The starting design was a nanobody (VHH) of 118 residues that could not be placed reliably on its target, a cupin type-2 domain-containing protein from Eumetazoa. The structures and the effects on binding were all computational predictions, and none was measured experimentally.

Target sequence: MSKEINLQKWDKLNDGVLNDENMAKKLLLMGYHCTKYVFSPGTDFPDHTHNMSKMDAITSGKFLISMYGQQVIMEPGDIVEVPKNTVHNAHVVGSDNVTLFDSYQ

Starting nanobody: EVQLLESGGGEVQPGGSLRLSCAASGFTFSSYVMHWYRQAPGKQREWVSTITTGGSTFYAESVKGRFTISRDNAKNTLYLQMSSLRAEDTAVYYCARGGDYYSPEAVWGQGTLVTVKP

Residues were numbered sequentially along each chain, not by an antibody scheme. Each mutant was built on and compared with the reference, meaning the best design up to that point.

By the model's reckoning, V33I+G98A+G99R was a weaker binder than the starting design. It enlarged a CDR1 side chain and replaced neighboring glycines in CDR3, which would restrict the shapes open to that loop. Neither design had a dependable placement, so contacts could not explain the loss or assign it to one mutation. The mutant was dropped.

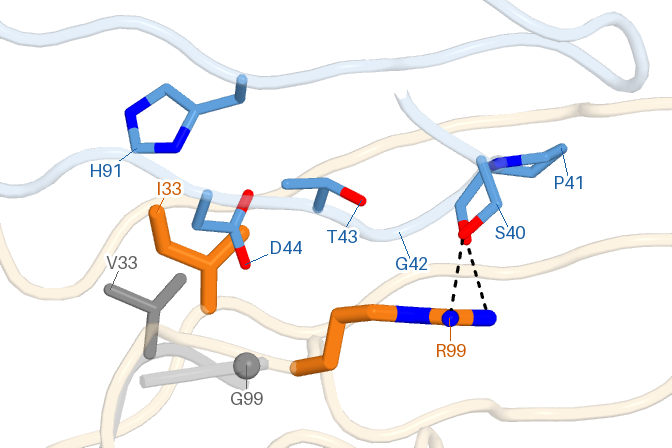
G99R and V33I, with old side chains in gray and new ones in orange, beside target residues S40 to D44 and H91 in blue. Here and below, any dashes link polar atoms that lie close in one sampled model; the discussion ignores those that don't recur across predictions.

Y101I appeared to have no effect on predicted binding. The mutant did take up a defined position, with the CDR3 isoleucine resting against target P46. A branched hydrocarbon suits the nonpolar ring of proline, but the contact brought no clear gain, and the starting design remained the reference.

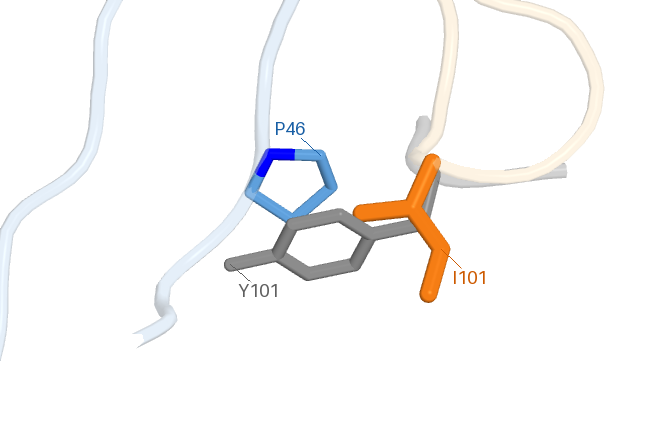
Y101I beside target P46, with the old binder superimposed on the new pose.

Evaluated G98P; the predicted verdict was detrimental. Proline put the most constrained backbone in place of the most permissive one, which may have denied CDR3 a useful conformation. With the binding mode uncertain before and after, there were no contacts to check this against.

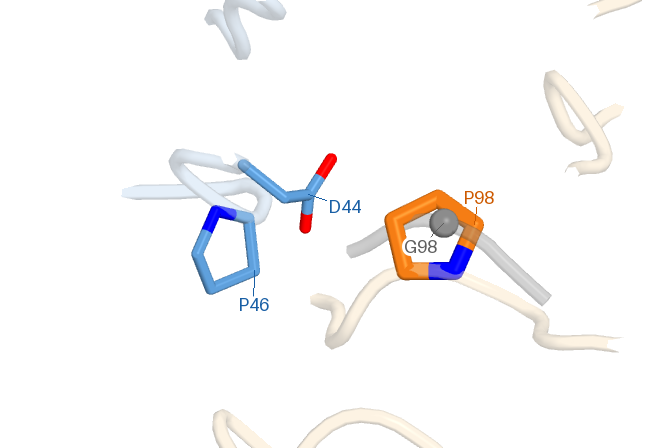
G98P near target D44 and P46, with the old binder superimposed on the new pose.

The model rated V33I, taken alone, about as good a binder as the reference. The extra carbon kept this CDR1 side chain branched and hydrophobic, and the nanobody still found no settled position on the target. The mutation was not kept.

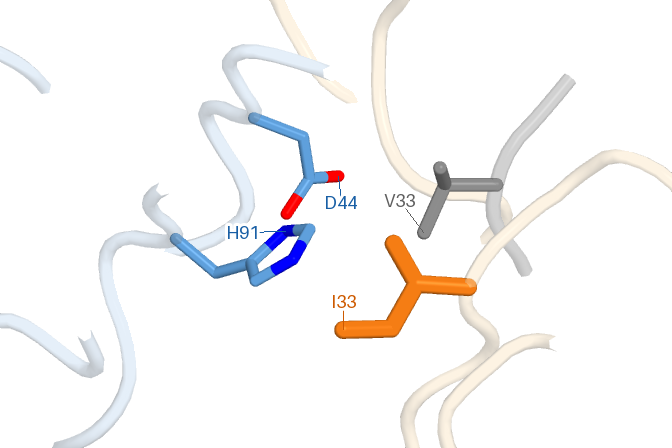
V33I shown with target D44 and H91.

F58S+P104H+A106F appeared to impair modeled binding. The mutant lost an aromatic ring from CDR2, while CDR3 gave up a rigid proline and gained bulk. Its placement was as uncertain as that of the reference, leaving the cause unresolved, and none of these mutations went forward.

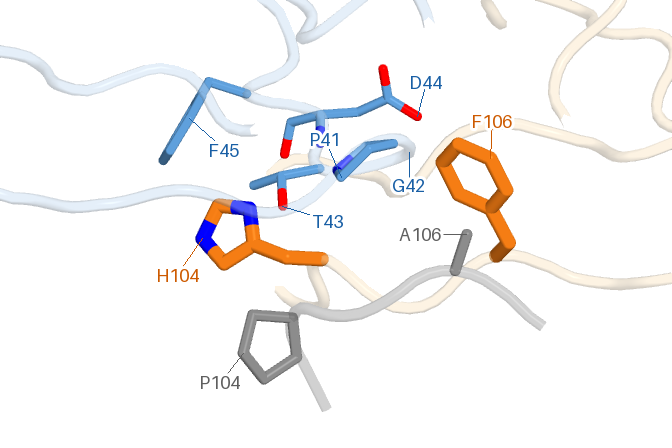
P104H and A106F beside the target stretch from P41 to F45.

Evaluated G98N; the computed effect was detrimental. Asparagine tolerates some backbone angles otherwise typical of glycine, yet it was no substitute here. Position 98 may have needed glycine's small size as well as its flexibility, although no trustworthy contacts were available to show it. The glycine stayed.

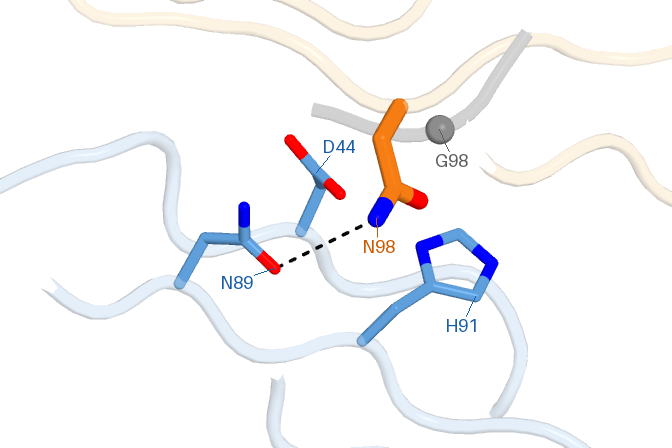
G98N with target D44, N89 and H91, the old binder overlaid on the new pose.

By the model's reckoning, T52I+Y101I+E105Q was a stronger binder than the reference. The nanobody now had a defined seat: I52 in CDR2 lay against target Q71, I101 met target P46, and Q105 grazed target S40 and T43. The isoleucines supplied nonpolar surface, and removing the charge at position 105 may have eased the approach to a segment carrying target D44. Y101I alone had been neutral, so the gain seemed to need at least one of the other mutations. All three entered the new reference.

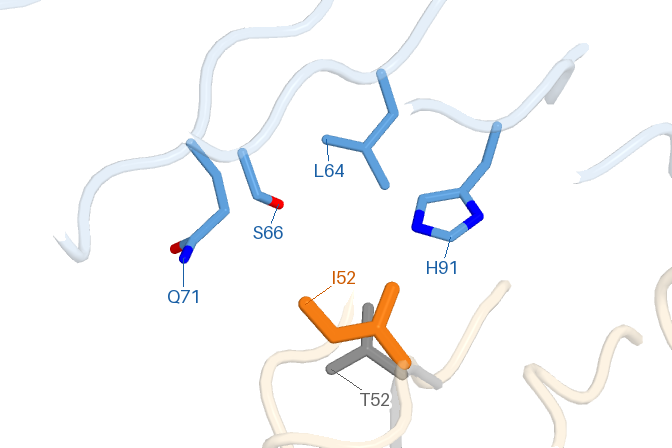
T52I among target L64, S66, Q71 and H91, the old binder overlaid on the new pose.

H35S appeared to improve predicted binding. The CDR1 histidine had made only glancing contact with target G42, D44, V92 and V93, and the serine merely brushed target H91. No substantial new interaction accounted for the gain. Possibly the smaller side chain let the surrounding surfaces fit together better. H35S was carried forward.

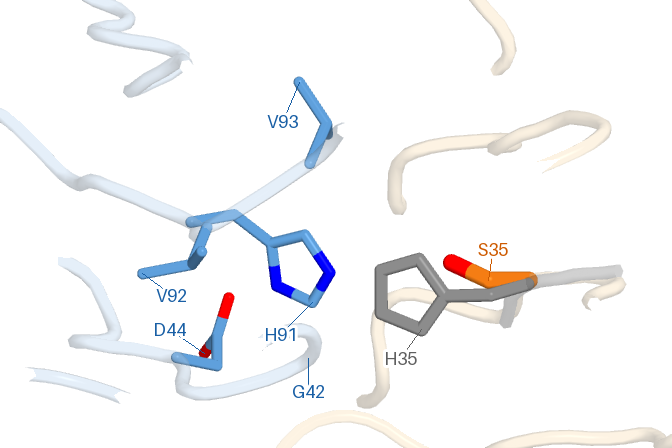
H35S shown with target G42, D44, H91, V92 and V93.

Evaluated G99N; the predicted verdict was strongly detrimental. In the reference, G99 lay just within reach of target G42, D44 and P46, whereas the mutant could no longer be placed with confidence. This suggested that CDR3 needed either the close approach or the backbone freedom that glycine allows. The reference was kept.

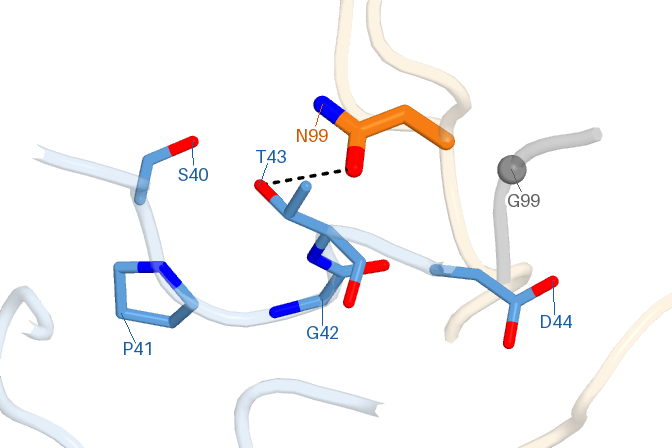
G99N beside target residues S40 to D44.

The model made D100Y a much weaker binder than the reference. The CDR3 aspartate had only skimmed target D44 and P46, and with tyrosine the defined binding mode disappeared. Removing an acid near another acid might have looked helpful, but the ring may have been too large, or the aspartate may have supported the loop's shape. The light contacts did not settle the question, and D100 stayed.

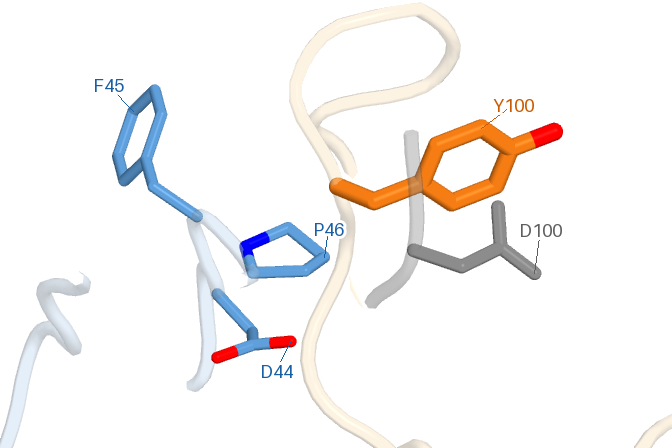
D100Y near target D44, F45 and P46.

I52Q+F58S+D100N appeared to impair computed binding severely. In the reference, I52 leaned on target Q71 and F58 covered target L64, Q71 and I73, but the mutant had no reliable placement. Polar replacements would be a poor match for that largely hydrophobic patch, though their effect could not be separated from that of D100N. The set was discarded.

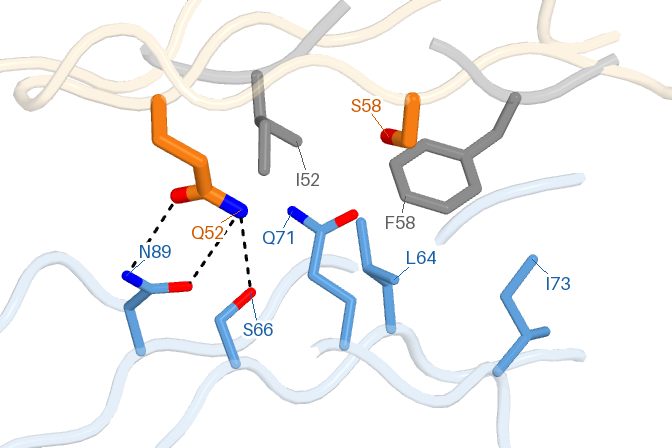
I52Q and F58S with target L64, S66, Q71, I73 and N89.

Evaluated G99R on its own; the modeled verdict was strongly detrimental. The glycine's faint contacts with target G42, D44 and P46 gave way to an undetermined pose. Arginine could in principle have paired with target D44, but it fared like asparagine, pointing to a need for glycine that a complementary charge did not override. The reference stood.

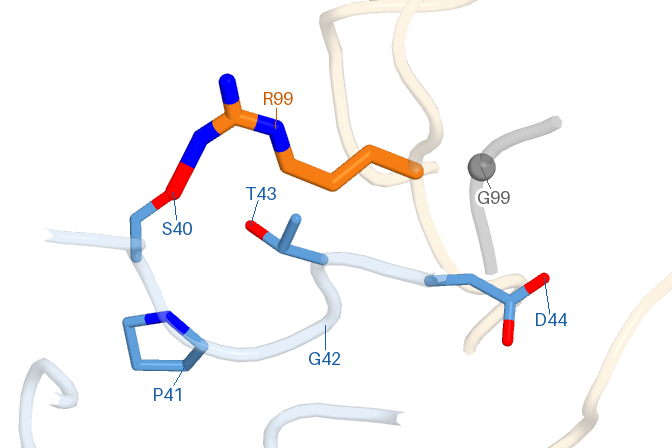
G99R beside target residues S40 to D44.

By the model's estimate, F58Y+Q105E+A106L was a far weaker binder than the reference. Beforehand, F58 sat on target L64, Q71 and I73, Q105 had come to form a hydrogen bond with target S40, and A106 fitted against target G42. Afterward, no dependable arrangement remained. A hydroxyl on the hydrophobic patch, a restored negative charge and crowding by leucine were all plausible causes. None was isolated, and none of the mutations was kept.

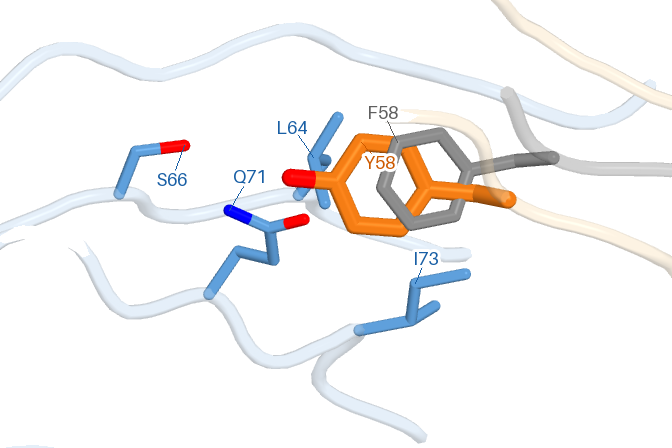
F58Y shown with target L64, S66, Q71 and I73.

V33A+S35T+S56K appeared to weaken predicted binding greatly. In the reference, V33 pressed against target H91, S35 lightly touched the same residue, and S56 in CDR2 hydrogen-bonded to target Q71. The mutant lost its defined position and was set aside. Alanine may have been too short to reach the histidine, threonine too bulky, or lysine unable to reproduce the serine's bond.

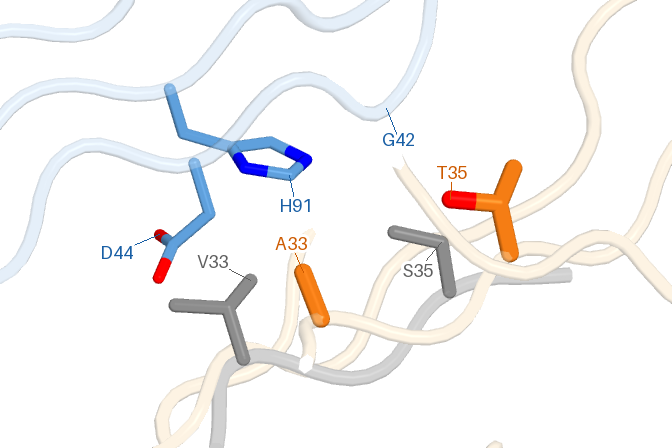
V33A and S35T near target G42, D44 and H91.

Evaluated T53R; the predicted verdict was strongly beneficial. The CDR2 threonine had made no consistent contact with the target, while the arginine formed a salt bridge with target D44. Its length and positive charge probably let it reach the carboxylate without sacrificing an existing interaction at that position. The mutant became the reference.

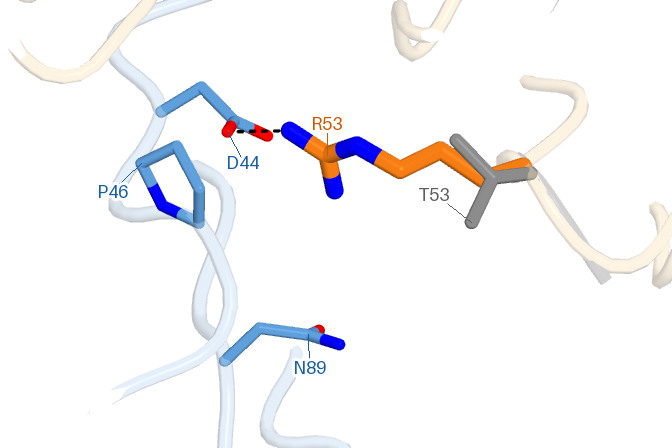
T53R shown with target D44, P46 and N89.

The model judged G98Y a much weaker binder than this reference. The glycine had only grazed target G42, D44 and H91. The tyrosine lay against target G42, H91, V92 and V93 and hydrogen-bonded to the V92 backbone, but the backbone hydrogen bond between binder P104 and target D44 was lost. Accommodating the ring seemed to disturb CDR3 at a cost that the added contacts did not repay, so G98 was retained.

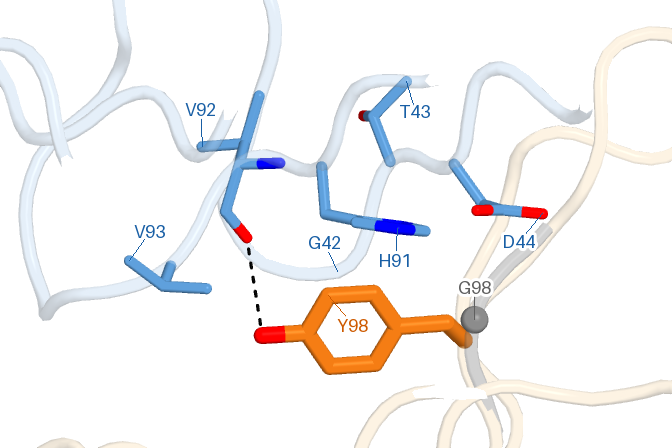
G98Y among target residues G42 to D44 and H91 to V93.

G98K appeared to impair modeled binding severely. The glycine's light contacts with target G42, D44 and H91 were replaced by an uncertain placement, despite lysine's potential attraction to the aspartate. Together with the proline, asparagine and tyrosine mutants, this suggested that the loop depended on glycine at position 98. The reference was unchanged.

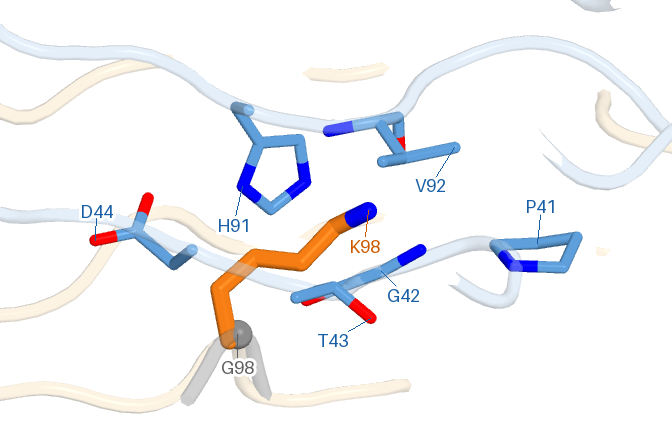
G98K near target P41 to D44, H91 and V92, with the mutant overlaid on the earlier design's pose.

Evaluated R53I+G98A+G99D; the computed verdict was strongly detrimental. In the reference, R53 paired with target D44, G98 skirted target G42, D44 and H91, and the backbone of G99 now hydrogen-bonded to that of target G42. The mutant could not be seated reliably and was dropped. It removed the positive charge, replaced both glycines and put an acid near target D44, any of which could have contributed.

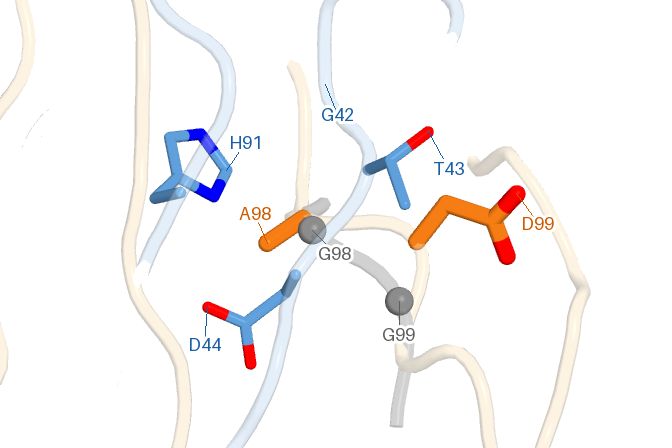
G99D and G98A beside target G42, T43, D44 and H91.

The best design overall was H35S+T52I+T53R+Y101I+E105Q. It was predicted to bind far better than the starting nanobody, and its interface was modeled with confidence.

Final nanobody: EVQLLESGGGEVQPGGSLRLSCAASGFTFSSYVMSWYRQAPGKQREWVSTIIRGGSTFYAESVKGRFTISRDNAKNTLYLQMSSLRAEDTAVYYCARGGDIYSPQAVWGQGTLVTVKP

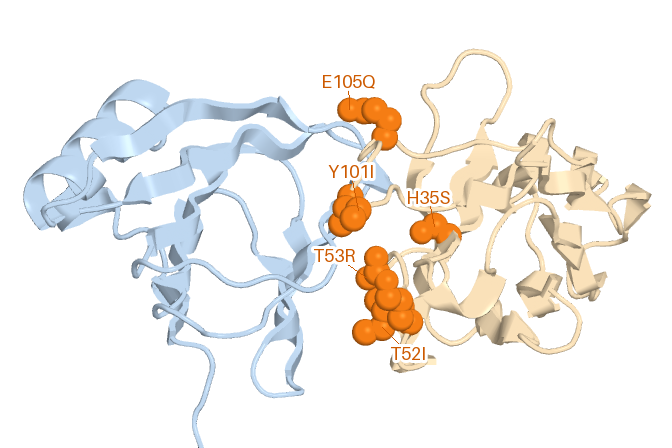
The whole final complex, with the target in pale blue, the binder in pale orange and the side chains that differ from the start as orange spheres.

The predictions favored a binder that followed the target's S40 to P46 stretch closely with CDR3. Binder G99 and P104 made backbone-to-backbone hydrogen bonds with target G42 and D44, respectively. Around them, the neutral amide of Q105 bonded to target S40, the small A106 fitted against target G42, and the aliphatic I101 met target P46. The clearest gain from a single mutation came from a long, positive side chain at binder position 53, paired with target D44.

On the neighboring strands, the models favored nonpolar and aromatic cover: binder F58 over target L64, Q71 and I73, I52 against target Q71, and V33 against target H91, with a small serine nearby at position 35. Positions that were never mutated also took part. Binder T50 met target V93, framework Y37 lay on target P41 and bonded to the backbone of target G94, and framework W47 covered target V93 and G94 while its backbone bonded to target S95.

The predictions argued against replacing either glycine at binder positions 98 and 99, even where a side chain added contacts, and against tyrosine at position 100. Polar replacements at 52 and 58 were also disfavored, though only in combined mutants. Overall, they favored a glycine-rich CDR3 lying close to the target backbone, hydrophobic side chains on the adjacent strands, and an arginine within reach of target D44.